The surface this binder covers is a patch of loops and helices around a tryptophan side chain, with an arginine to one side and a lysine to the other. It belongs to a pyridoxamine 5'-phosphate oxidase putative domain-containing protein from Bacillaceae.

Target sequence: MADSEILPPAVATFLNGEQLEEKQHEAMHFLTVDDNGFPYKAMVSVGEVLAYSKDRIRIALWSGTQTDNNAMRSKKAVLLLVTCETAFDIQLMLEPIGRQEGLTLYEGRVLRVKADQAPYAKLESAVRFTLKDPDASLAHWRHKLELLKN

Starting minibinder, 94 residues: LDVSKIDVDPIPNEGYNEAAAEAGLTEDDLQYFFFFERPNPVAIGVIEEDGQKYLVLVTVVEISEELIDIVVLAFYKEDGEVKMQSYTKEAPNQ

The binder meets this patch with its second helix, the loop after it and part of its sheet. All structures and binding outcomes here are computational estimates, and none has been measured. Each design is made from, and compared with, the best one so far, called the parent sequence.

The first design combines F33->I, E62->I and I63->W. Binder F33, in helix 2, rests against target W62 and H140 and makes a backbone hydrogen bond to W62. In strand 2, I63 contacts target M72, which E62 only grazes. Predicted binding is weaker. Binder W63 reaches target P96 and R99 as well as M72, while I33 keeps only the backbone bond. Either the lost packing or the added bulk could be responsible.

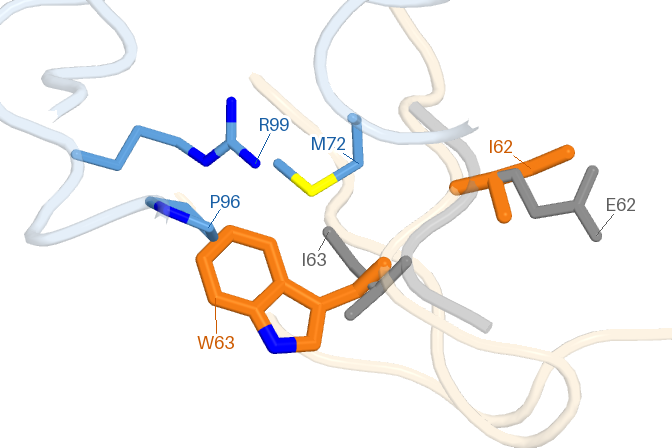
I63->W and E62->I beside target M72, P96 and R99, with old side chains gray, new ones orange and target residues blue. These views use one predicted model apiece and draw its polar contacts as dashes; a bond that most other predictions lack is treated as absent in the text.

Next come F33->L, F35->G and V60->E. Binder F33 lies on target W62 and H140, loop residue F35 touches target S45, F129 and W141, and V60 in strand 2 has no lasting contact. The design ranks about the same. L33 retains just the backbone bond, G35 makes no steady contact, and binder Y32 leaves target H140. The two rings may contribute less than their contacts suggest, or the effects may cancel.

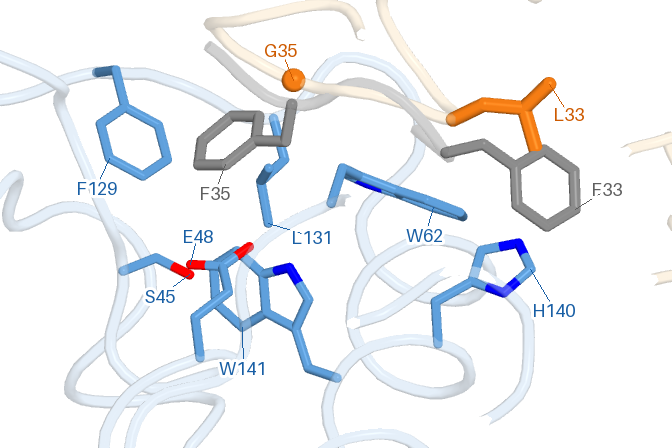
F35->G and F33->L with target S45, W62, F129, H140 and W141.

Still on the starting sequence, Y32->I replaces a helix 2 tyrosine that leans on target H140. Predicted affinity is higher, and this becomes the parent sequence. I32 touches both target A136 and H140, while binder F36 picks up target V44 and binder P39 picks up W62. A compact hydrophobic side chain probably fits more closely against that target helix.

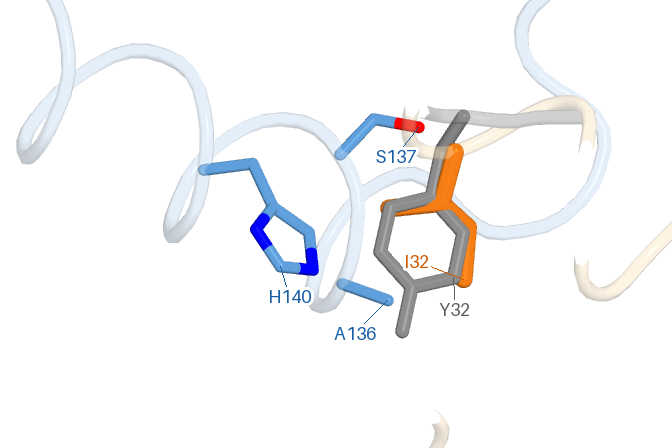
Y32->I beside target A136, S137 and H140.

Three conservative mutations follow: I32->L, E37->D and V61->I. Binder I32 sits on target A136 and H140, and V61 in strand 2 on S63. Loop residue E37 lies against target T65 and hydrogen bonds to T67 and the backbone of Q66 and T67. This design is expected to be a much weaker binder. D37 loses those hydrogen bonds, L32 loses H140, and I61 adds target G64. Aspartate is one methylene shorter and likely cannot reach, though the other mutations may contribute.

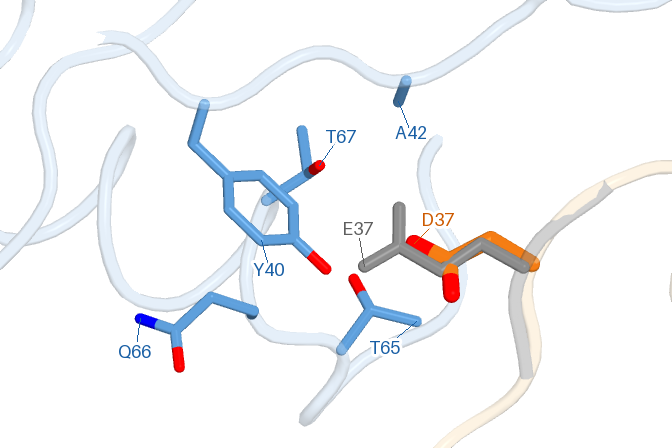
E37->D with target Y40, T65, Q66 and T67.

The pair F33->D and E37->A changes the binder ring on target W62 and H140 and the glutamate bonded to target Q66 and T67. It ranks far worse. No reliable bound arrangement emerges, so there are no new contacts to interpret. Putting a charge beside tryptophan and deleting the hydrogen-bonding carboxylate are both plausible costs.

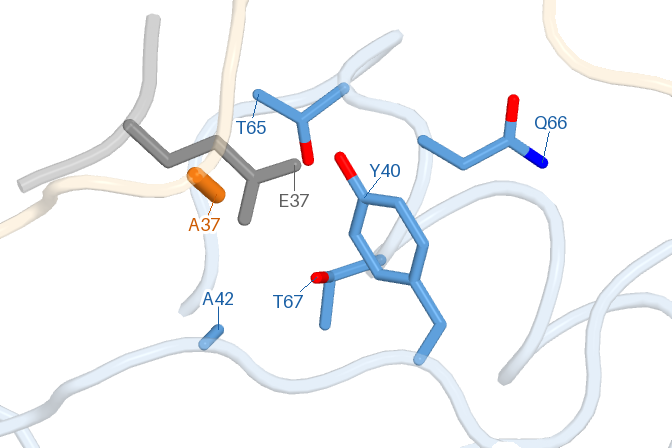
E37->A with target Y40, T65, Q66 and T67.

Another design carries P10->A, F33->L and T59->V. Binder P10 is in a loop without steady target contact, F33 touches target W62 and H140, and T59 in strand 2 meets target G64. It is predicted to bind better, and all three mutations carry forward. A10 stays uninvolved, L33 keeps only the backbone bond, and V59 remains on G64. Binder F75 gains target W62 and F35 gains S45 and W141, while some other loop contacts lapse. Valine may suit the close approach to glycine better than polar threonine, but no mutation is isolated here.

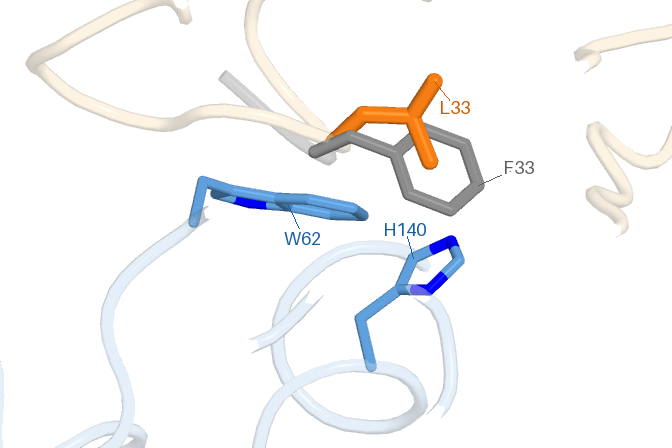
F33->L beside target W62 and H140.

Now consider I32->N, F36->V and E37->Q. Binder I32 contacts target A136 and H140, loop residue F36 covers M43 and F129, and E37 hydrogen bonds to Y40, Q66 and T67. Predicted affinity is much lower. N32 trades H140 for a hydrogen bond to target S137, V36 loses F129, and Q37 bonds only to T67. A neutral amide is probably a poor substitute for a carboxylate facing backbone NH groups, although reduced hydrophobic packing could also matter.

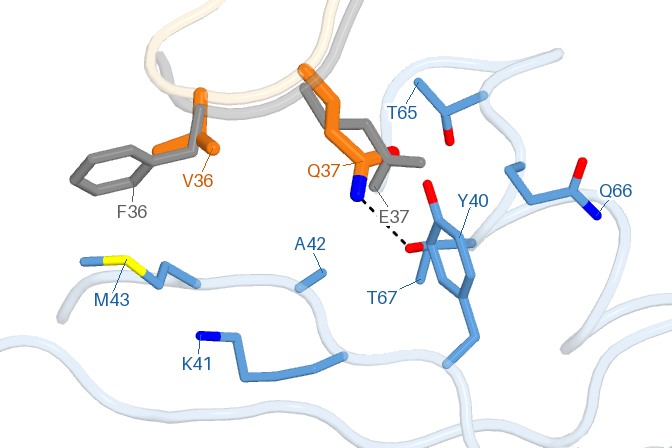
E37->Q and F36->V with target Y40, M43, Q66 and T67.

I32->Y, L33->F and V59->T restore the starting residues, leaving only P10->A. In the parent sequence, I32 touches target A136 and H140, the L33 backbone bonds to W62, and V59 lies on G64. Predicted binding is far weaker. Both rings find partners, Y32 on target D133, A136 and H140 and F33 on W62 and H140. However, T59 only skims target S63 and G64, and binder F75 leaves W62. This suggests that P10->A alone does not account for the earlier gain.

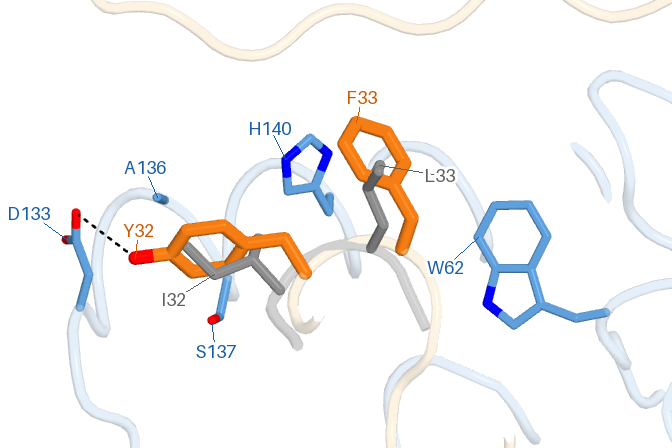
I32->Y and L33->F with target W62, D133, A136 and H140.

F35->G is then paired with L73->T. Binder F35 contacts target V44, S45, F129 and W141, whereas L73 in strand 3 hardly reaches W62 and G102. The design ranks better and becomes the parent sequence. G35 has no steady contact and binder I32 loses H140, but T73 settles on target G102, binder L33 and P39 meet W62, and V59 adds S63. Smaller residues may let the binder seat more closely around the tryptophan, though neither mutation is tested alone.

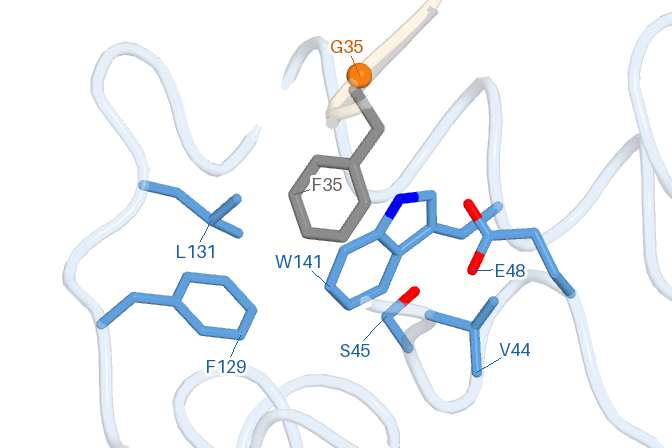
F35->G with target V44, S45, F129 and W141.

E37->K reverses the charge of the binder residue bonded to target Y40, Q66 and T67. The result is predicted to bind worse. K37 keeps only a bond to Y40, and the backbone bonds from binder L33 to target W62 and binder N40 to target G64 disappear. This single mutation supports the idea that the site, at the start of a target helix, favors a negatively charged acceptor.

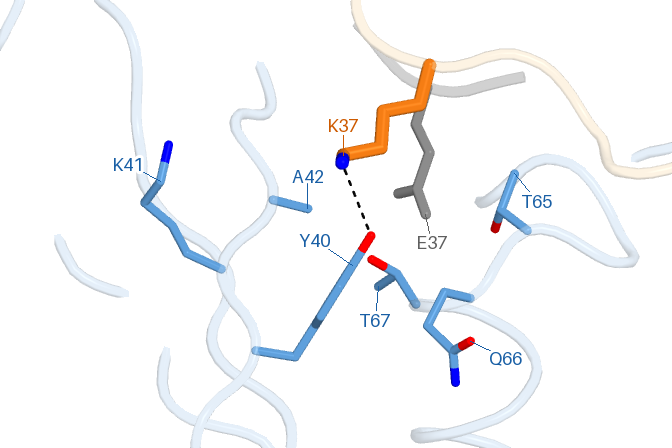
E37->K with target Y40, T65, Q66 and T67.

With F36->K and M84->I, the binder residues replaced are the ring on target M43 and F129 and a strand 4 methionine on target E101. Predicted affinity is essentially unchanged, and the parent sequence stays. K36 holds M43 but not F129, I84 holds E101, and binder T88 gains a hydrogen bond to target R99. Lysine's aliphatic stem may partly stand in for the ring.

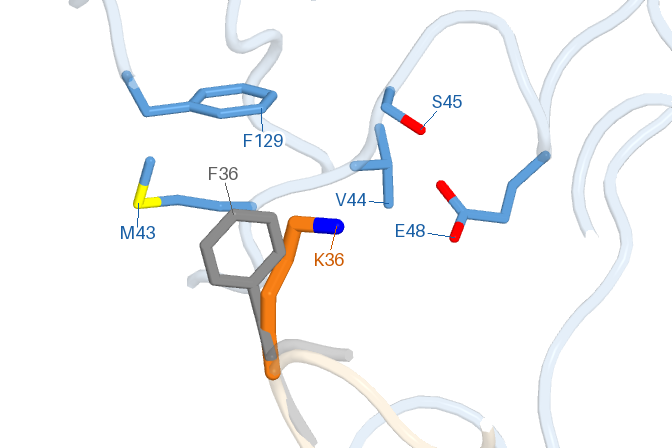
F36->K with target M43, E48 and F129.

F34->L in helix 2 and F75->Y in strand 3 alter two binder rings that both press on target W62. The design ranks far worse. L34 makes a backbone bond to W62 in place of packing, and Y75 scarcely reaches it. Binder L33 and P39 also stop packing there, and T73 leaves target G102. The hydrophobic cluster around the tryptophan seems to loosen, through either mutation or both.

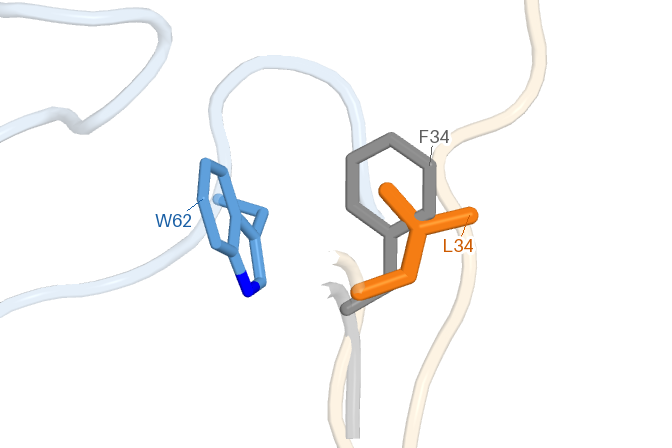
F34->L beside target W62.

L33->V shortens a binder side chain that lies against target W62, at a position whose backbone also bonds to it. Predicted binding is about level, so leucine stays. V33 preserves both interactions, although binder P39 loses W62. Valine apparently supplies enough hydrophobic surface here.

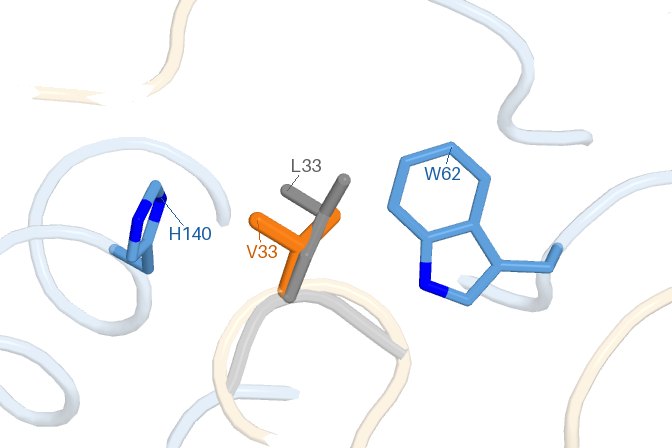
L33->V beside target W62 and H140.

In the binder loop, P39->L replaces a proline nestled against target W62 and T65. This is expected to be a far weaker binder. L39 retains W62 but loses T65. The bonds from binder E37 to target Y40 and binder N40 to target G64 go too, as does L33's packing on W62, although I32 regains target H140. Proline's restricted backbone probably holds the loop in shape for its neighbors.

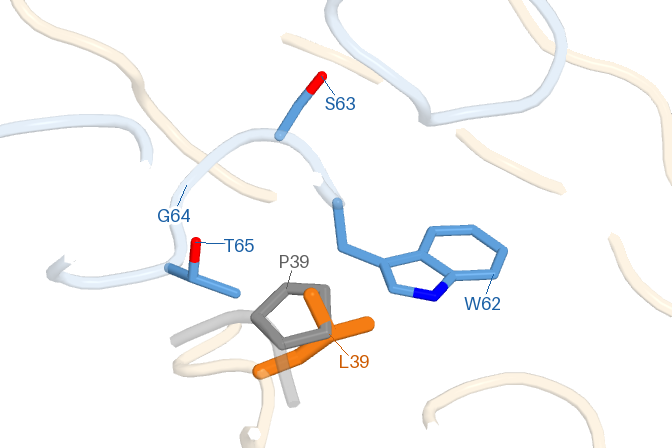
P39->L with target W62, S63, G64 and T65.

R38->H and S86->P change a binder loop residue that brushes target T65 and a strand 4 serine that touches E101 and bonds to the backbone of target E101 and G102. Predicted affinity is lower. H38 remains marginal, while P86 touches E101 without the hydrogen bonds. Binder T73 leaves G102, and P39 and F75 leave W62, despite new contacts from helix 2. Proline is the likelier cause, since it lacks the hydroxyl and tends to distort strands.

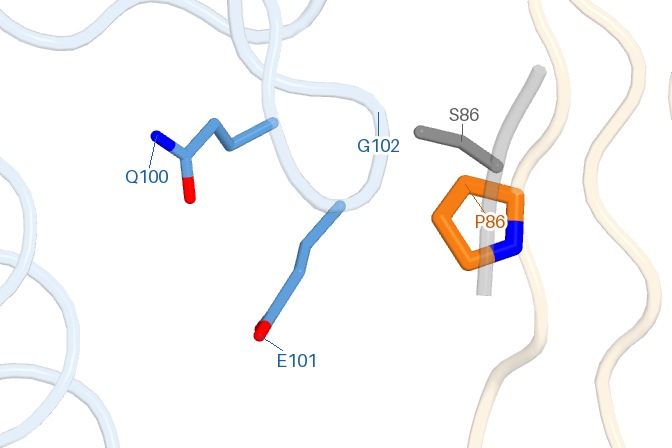
S86->P with target Q100, E101 and G102.

The best design overall is the one made by F35->G and L73->T, which also inherits P10->A, Y32->I, F33->L and T59->V. It ranks far better than the start, and its interface is predicted with confidence.

Its sequence: LDVSKIDVDAIPNEGYNEAAAEAGLTEDDLQILFGFERPNPVAIGVIEEDGQKYLVLVVVVEISEELIDIVVTAFYKEDGEVKMQSYTKEAPNQ

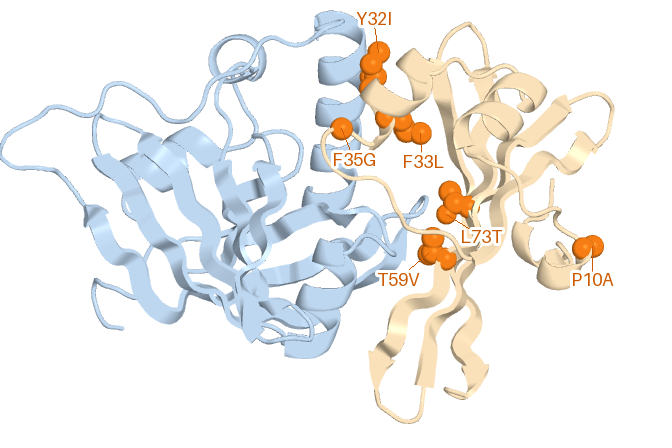
The whole final complex, with the target pale blue, the binder pale orange and side chains that differ from the start as orange spheres.

For this target, the predictions favor a hydrophobic cluster around target W62, built from binder F34, F75, P39 and leucine or valine at 33. They also favor glutamate at binder 37 to reach target Y40, Q66 and T67, with P39 probably shaping that loop. Compact hydrophobic residues suit the flanks: binder I32 by target A136, and V59 by S63 and G64. The small polar binder residues T73 and S86 meet the target's E101–G102 loop. Salt bridges from binder D28 to target K132 and binder D69 to target R99 are present in the best design, though their value is untested.

Binder position 35 needs no side chain in these models, and 36 and 84 tolerate some change. The predictions argue against shortening, neutralizing or reversing the charge of E37, replacing P39 with leucine, changing F34 and F75 together, returning tyrosine to 32, or putting proline at 86.